# Side-chain changes in a nanobody against a NIPSNAP domain-containing protein

The target is a NIPSNAP domain-containing protein.

Target sequence: MEMIFDHRTYTVKAGTIKKQFELYEEHGWDVQTRHLGQPIVYAGTEVGNVNTYVHIWAYADITDRARKRASMQADPGWQKYLQVSAEAGYLIAQENKILVSVPFYTPPAEFKVLDDA

Starting nanobody, numbered sequentially along the chain: QVQLVESGGGLVQAGGSLRLACIASGRTSSLAAMAWFRQAPGKEREFVAAIRLSGGTTYYGESVKGRFTISRDNAKNTVYLQMNRLKPEDTAVYFCAASDDDDSFAGIPNAYNFWGQGTQVTVSS

Folding the sequences together gives this model.
């Protein structure tokens, strides 16, 4: 079964990454995960452009994504997060990509770091 | 294809008011949001205000909240920015922007596909 991934990269003003994570944790995390489920990845950049972070959401298909995101966008809690995010102005860019699974890859049931190879 | 034309900029004393207008023309039926950004010399572009065209929800940058009001004309493809209690720090080129995409955050410049040429606002002390 072919899945899709919504890969989202955000850039913040220099020096505001921790403030952005605090703002999102306070206002966005619970409401977004209630509608979209748990993300595959949610991570800040440790090496490279440290003013970026990435999160990736899995969906069964494009219709599933459209339905879940519409449900989230209608939620007053998400609308509140969008308001406080615009006021704070930490986010300065976003780049979104829709990805599909390649034939040789099946997402693991749980994410683990492999022990010794 | 959408064209945006700003007007209403100028020179004003601190404490004064200005009202900017942005008129959209072309294929405007696909627009989802319109916004104002500003850029002062030597600084990065700053989000000022946005309005979603469906439902009329408004968003404001922290530095202008309570002083600026974004609104739209129900009968026209025009969005206004009422700027009150202006400060020298508000001096900038003000750009109108528009998006045909509901999937992006209101305050992020690269979420907007269409941009005006900008109008200068100068606030003297």
């Amino acid at each position: 079964m072919e899945m899709i991934f919504d890969h989202r990269t955000y850039t913040v003003k220099a020096g505001t990454i921790k403030k952005q994570f605090e703002l999102y944790e306070e206002h966005g995390w619970d409401v977004q995960t209630r509608h979209l489920g748990q993300p595959i990845v949610y991570a800040g950049t440790e090496v490279g452009n440290v003013n970026t972070y990435v999160h990736i959401w899995a969906y069964a298909d494009i219709t599933d994504r459209a339905r879940k995101r519409a449900s989230m966008q209608a939620d007053p809690g998400w609308q509140k997060y969008l308001q406080v995010s615009a006021e704070a102005g930490y986010l300065i860019a976003q780049e979104n990509k829709i990805l599909v699974s390649v034939p040789f890859y099946t997402p693991p049931a749980e994410f683990k770091v492999l022990d010794d190879a | 294809q959408v064209q945006l034309v700003e007007s209403g900029g100028g020179l004003v004393q601190a404490g004064g008011s200005l009202r900017l207008a942005c008129i959209a023309s072309g294929r405007t039926s696909s627009l989802a949001a319109m916004a104002w950004f500003r850029q002062a010399p030597g600084k990065e572009r700053e989000f000022v205000a946005a309005i979603r065209l469906s439902g009329g929800t408004t968003y404001y940058g922290e530095s202008v909240k309570g002083r600026f009001t974004i609104s739209r004309d129900n009968a026209k493809n025009t969005v206004y920015l009422q700027m009150n209690r202006l400060k020298p720090e508000d001096t900038a080129v003000y750009f109108c922007a528009a998006s045909d995409d509901d999937d992006s955050f209101a305050g992020i410049p690269n979420a907007y596909n269409f941009w005006g040429q900008g109008t200068q606002v100068t606030v003297s002390s």

Every structure and outcome here is a computed prediction, and none rests on a binding measurement.

## CDR3 and CDR2 contacts

Trial 1 makes two CDR3 changes to the starting design, the first reference: D102I and F105G. Binding after these changes is predicted to be weaker. Binder D102 only grazes target Q73, whereas F105 packs against target Y10, W78, Y81, L82, S85 and L91, and its backbone hydrogen-bonds to Q94. The variant cannot be placed with confidence. Glycine probably leaves this largely hydrophobic patch uncovered, although D102I may also contribute.

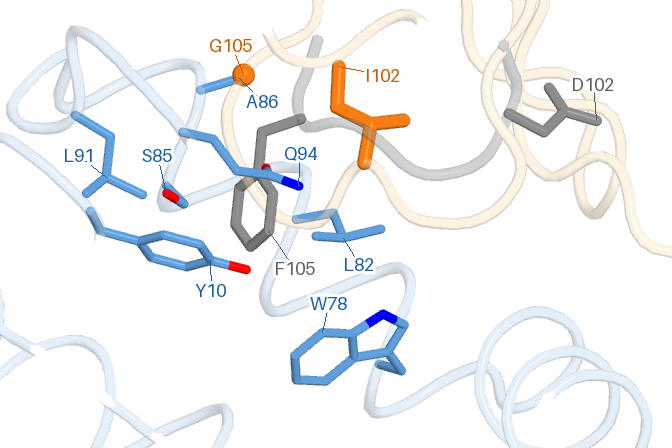
F105G and D102I near target Y10, W78, L82 and L91, with old side chains gray, new ones orange and target residues blue. Each close-up shows one of several predicted models, with close polar atoms joined by dashes; the text counts only contacts that most of the models share.

Trial 2 makes Y59L in CDR2, and the complex is predicted to form much less readily. The tyrosine lies against L82 and Q83 on a target helix, while the leucine variant has no reliable pose. Hydrophobic character alone appears insufficient here, perhaps because leucine lacks tyrosine's reach and flat ring.

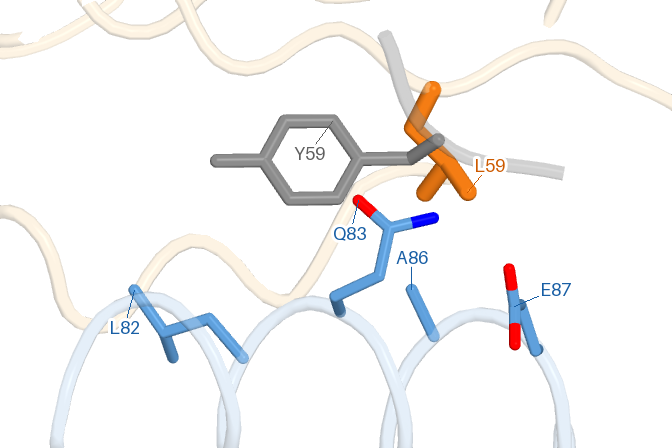
Y59L beside target L82, Q83, A86 and E87.

Trial 3 combines D103E and I108Q in CDR3, under which the interface is expected to become much weaker. Binder D103 forms salt bridges with target R8, R65 and R69, plus a backbone hydrogen bond to R8. Binder I108 rests on target L91, I92, A93 and Q94. The variant's placement is uncertain. Glutamate may carry the charge too far out, and glutamine brings a polar amide to a mostly nonpolar surface, but the effects cannot be separated.

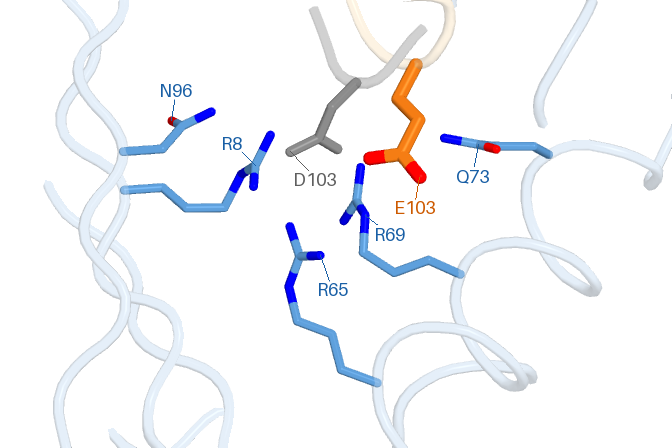
D103E, laid onto the reference pose, near target R8, R65 and R69.

Trial 4 introduces N110W in CDR3, and predicted binding falls sharply. The asparagine sits against target A93 and hydrogen-bonds to the backbone of target Q94. No dependable pose emerges with tryptophan, whose large ring probably cannot reproduce this close polar contact with the strand.

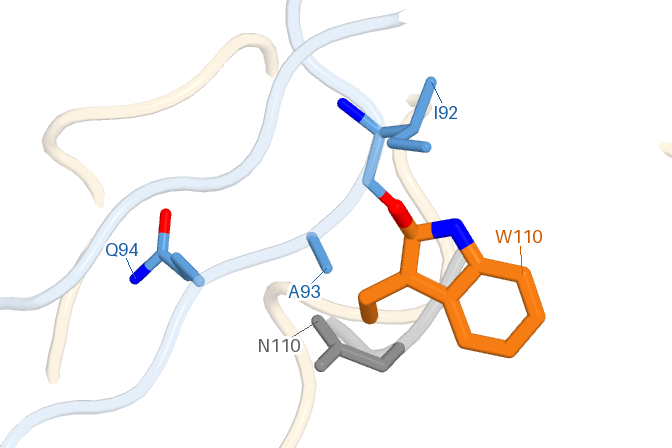
N110W beside target I92, A93 and Q94.

Trial 5 tests D103I alone. Binding after this change is predicted to be much weaker, and the complex cannot be modelled confidently. Isoleucine cannot replace the aspartate's salt bridges to target R8, R65 and R69, so these arginines are likely left facing a hydrocarbon with no countercharge.

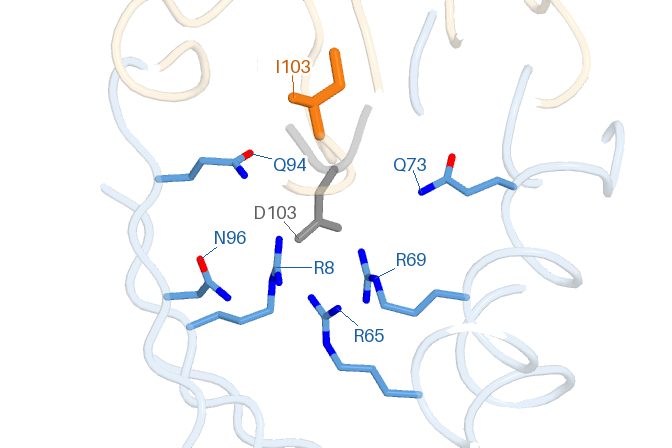
D103I near target R8, R65 and R69.

Trial 6 pairs Y59S with D102S, and the complex is predicted to form far less readily. Serines replace both the ring that covers target L82 and Q83 and the aspartate that skims target Q73, leaving no trustworthy pose. Given Y59L, loss of the ring is the likelier cause, though this pair does not isolate it. The starting design remains the reference.

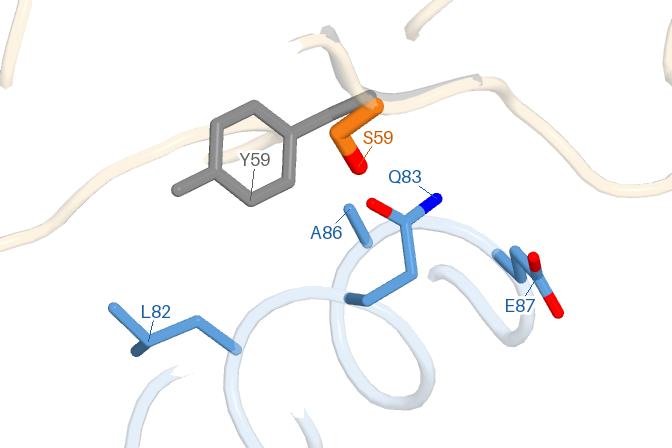
Y59S, laid onto the reference pose, beside target L82 and Q83.

## The middle of CDR3 and its surroundings

Trial 7 combines T57N in CDR2 with F105M in CDR3. Under these changes, the interface is expected to become much stronger. Binder T57 has no consistent target contact, and N57 just reaches target Q79. M105 keeps the packing against target Y10, Y81, L82 and L91 and the backbone hydrogen bond to Q94, but gives up W78 and S85. Flexible methionine may fit the patch more comfortably than a rigid ring, although this trial cannot divide the credit. Both changes enter the reference.

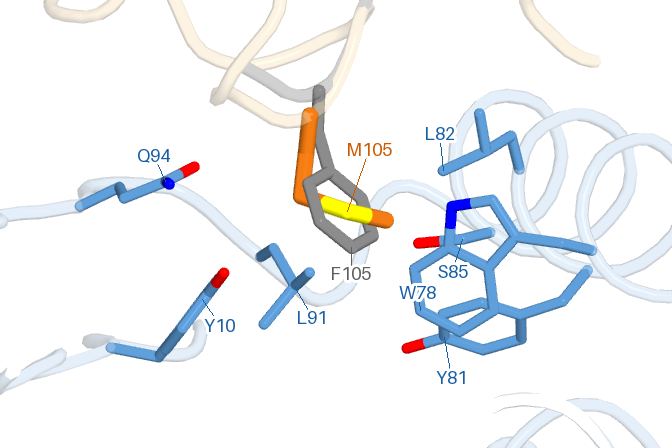
F105M among target Y10, W78, Y81, L82 and L91.

Trial 8 makes D102E, and predicted binding is essentially unchanged. In the current reference, the backbone of binder D102 hydrogen-bonds to target Q73, which E102 only brushes. Binder D103 loses its salt bridge to target R8, but also leaves the like-charged target D6 and packs against R69. Binder I108 gains contact with target Y10. These shifts may offset one another, and the reference keeps D102.

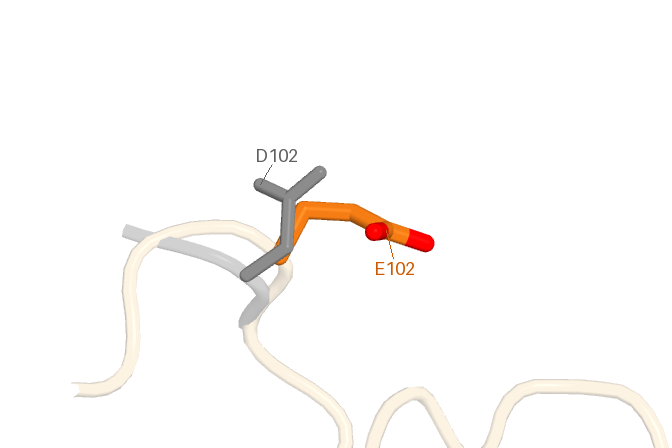
D102E, with no target residue close enough to be drawn.

Trial 9 introduces S104F in CDR3, after which binding is predicted to be stronger. The serine lightly touches target Q94 and N96, and the phenylalanine only grazes Q94, so direct contacts do not explain the gain. Elsewhere, binder Y59 gains a hydrogen bond to target Q79, the T58 backbone gains one to target Q83, and I108 meets target Y10. Binder E62 stops packing against target E87, and D103 loses its backbone bond to target R8. The ring may act by reseating the loops. S104F is carried forward.

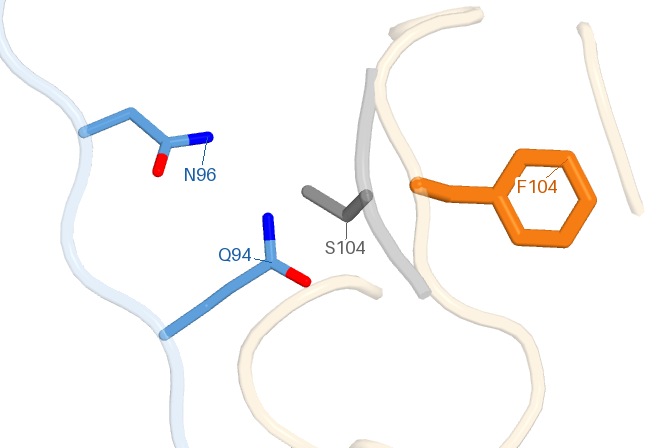
S104F beside target Q94 and N96.

Trial 10 makes D103G, and the complex is predicted to form much less readily. Despite lying near the acidic target D6, the aspartate pairs with target R8, R65 and R69, and its backbone bonds to Q94. Glycine makes only a backbone hydrogen bond to R8. As with isoleucine, the missing charge is a likely cause, and glycine may also loosen the loop. D103 stays.

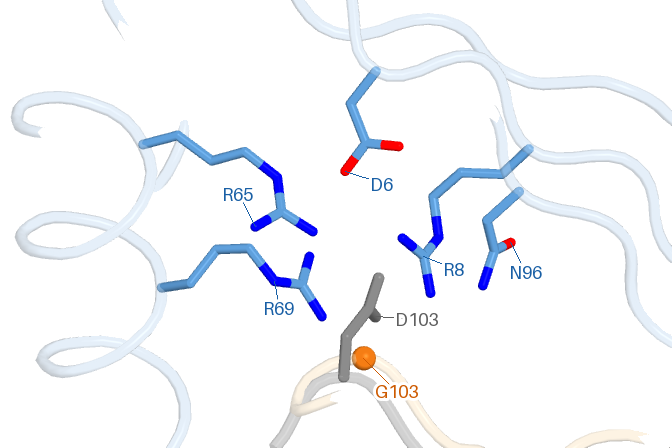
D103G near target D6, R8, R65 and R69.

## Contacts along the target helix and strand

Trial 11 combines Y59F and N110F, under which the interface is expected to become far weaker. Binder Y59 now hydrogen-bonds to target Q79 as well as packing against L82 and Q83, while binder N110 still bonds to the target Q94 backbone. Phenylalanine has no polar side-chain group to offer at either site, and no credible pose results. The outcome resembles that of N110W, so it does not establish that the tyrosine hydroxyl is essential. Neither change is kept.

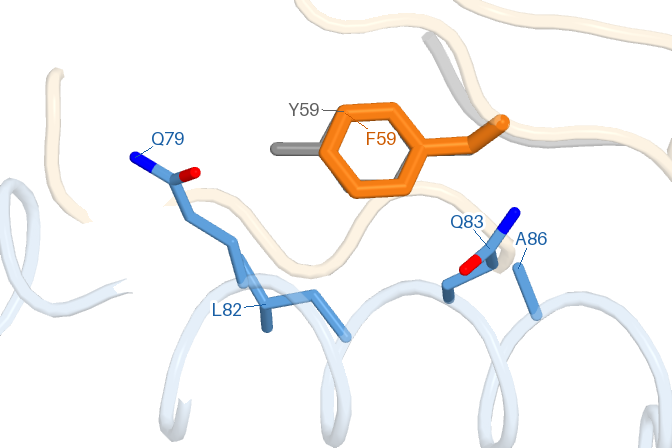
Y59F beside target Q79, L82 and Q83.

Trial 12 introduces A106P in CDR3, and predicted binding improves. The alanine hardly reaches target A86, whereas proline packs against target L82. Binder F104 settles onto target Q94. Binder D103 moves away from target D6 and trades its salt bridge to R8 for a backbone hydrogen bond, while the T58 bond to target Q83 is lost. Proline plausibly adds nonpolar contact and stiffens the loop in a suitable shape. A106P joins the reference.

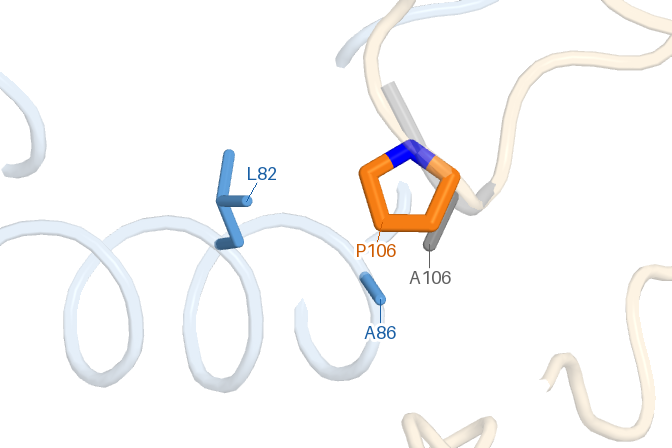
A106P beside target L82 and A86.

Trial 13 restores the original residue with M105F. Binding after this change is predicted to be weaker. Methionine packs against target Y81, L82 and L91. Phenylalanine adds Y10 and W78 but loses the backbone hydrogen bond to Q94. Binder F104 also comes off target Q94, and I108 exchanges target I92 for Y10. Binder D103 regains its salt bridge to target R8, but loses its backbone bond there and again approaches D6. The ring thus touches more of the patch yet seems to displace the loop from the strand. This isolated comparison favors M105, which stays.

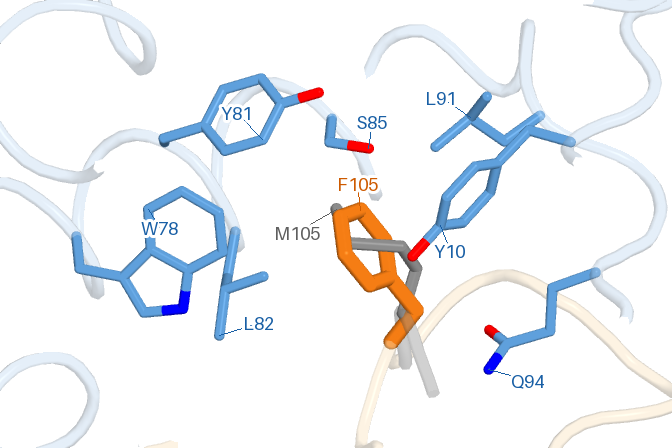
M105F among target Y10, W78, Y81, L82, L91 and Q94.

Trial 14 pairs N57A with D103S, and the complex is predicted to form less readily. Binder N57 packs against target Q79, which alanine scarcely reaches. S103 retains the backbone hydrogen bond to target R8 but loses the one to Q94, along with the salt bridges to R65 and R69. Binder F104 leaves target Q94, while M105 gains contact with target Y10, and I108 with Y10 and Q94. A cost from the lost charge would agree with D103I and D103G, but the share of N57A is unknown. The reference is unchanged.

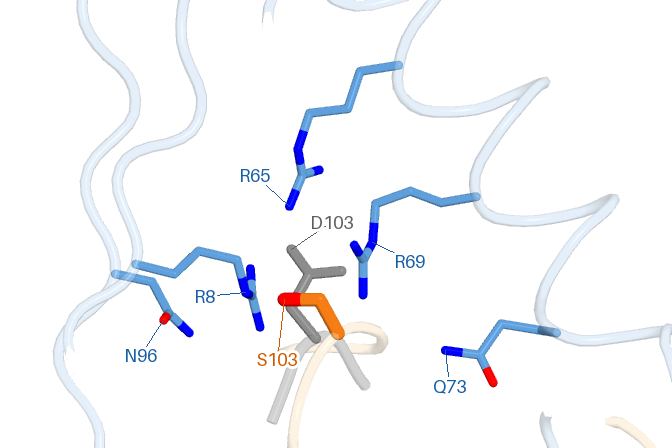
D103S near target R8, R65 and R69.

Trial 15 combines T58S in CDR2 with I108F in CDR3. Under these changes, the interface is expected to become much weaker. At binder position 58, threonine and serine both make only marginal contact with target Q83. F108 keeps the isoleucine's contacts with target L91, I92 and A93 and adds Q94. These contacts do not account for the decline. The ring may crowd the strand, or serine may support CDR2 less well. Neither change is adopted.

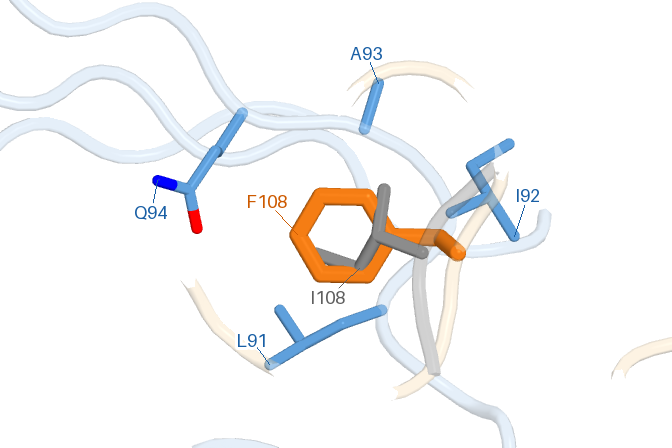
I108F against target L91, I92, A93 and Q94.

## The resulting design

The best design is that of trial 12, carrying T57N, S104F, F105M and A106P. Its interface is modelled with confidence, and it is predicted to bind much more strongly than the starting nanobody.

Final sequence: QVQLVESGGGLVQAGGSLRLACIASGRTSSLAAMAWFRQAPGKEREFVAAIRLSGGNTYYGESVKGRFTISRDNAKNTVYLQMNRLKPEDTAVYFCAASDDDDFMPGIPNAYNFWGQGTQVTVSS

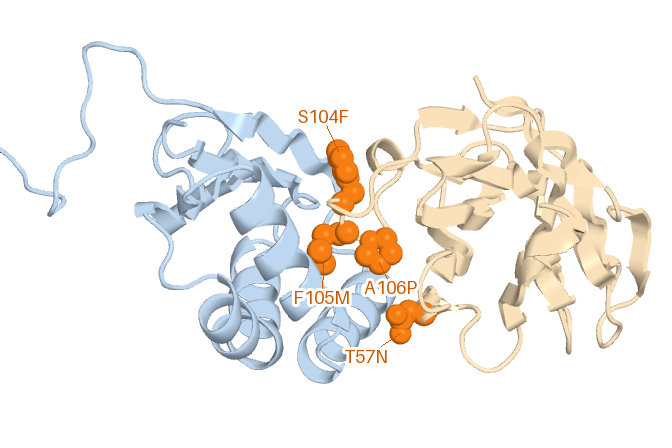
The whole final complex, with the target pale blue, the binder pale orange and side chains that differ from the start as orange spheres.

## What the target favors in a binder

The predictions favor a CDR3 that links the target's arginines, hydrophobic patch and strand. Binder position 103 suits aspartate, facing target R65 and R69 with R8 nearby. Position 105 prefers flexible methionine to phenylalanine against target Y81, L82 and L91. Beside it, phenylalanine at 104 lies on target Q94 and N96, and proline at 106 covers L82. Position 102 accepts either acidic residue.

Along the target strand, the favored design keeps a branched aliphatic residue, I108, and a small hydrogen-bonding one, N110. On the helix it keeps aromatic Y59 against target Q79, L82 and Q83, with N57 nearby. Framework F47 and K65 meet target A86 and E87 but are untested.

The predictions argue against removing the charge at 103, putting leucine at 59 or placing a bulky ring at 110. Glycine at 105, glutamate at 103, and glutamine or phenylalanine at 108 also warrant caution, though each is tested only alongside another change. Added contact alone is a poor guide, and side chains that preserve the hydrogen bonds to target Q94 appear the safer choice.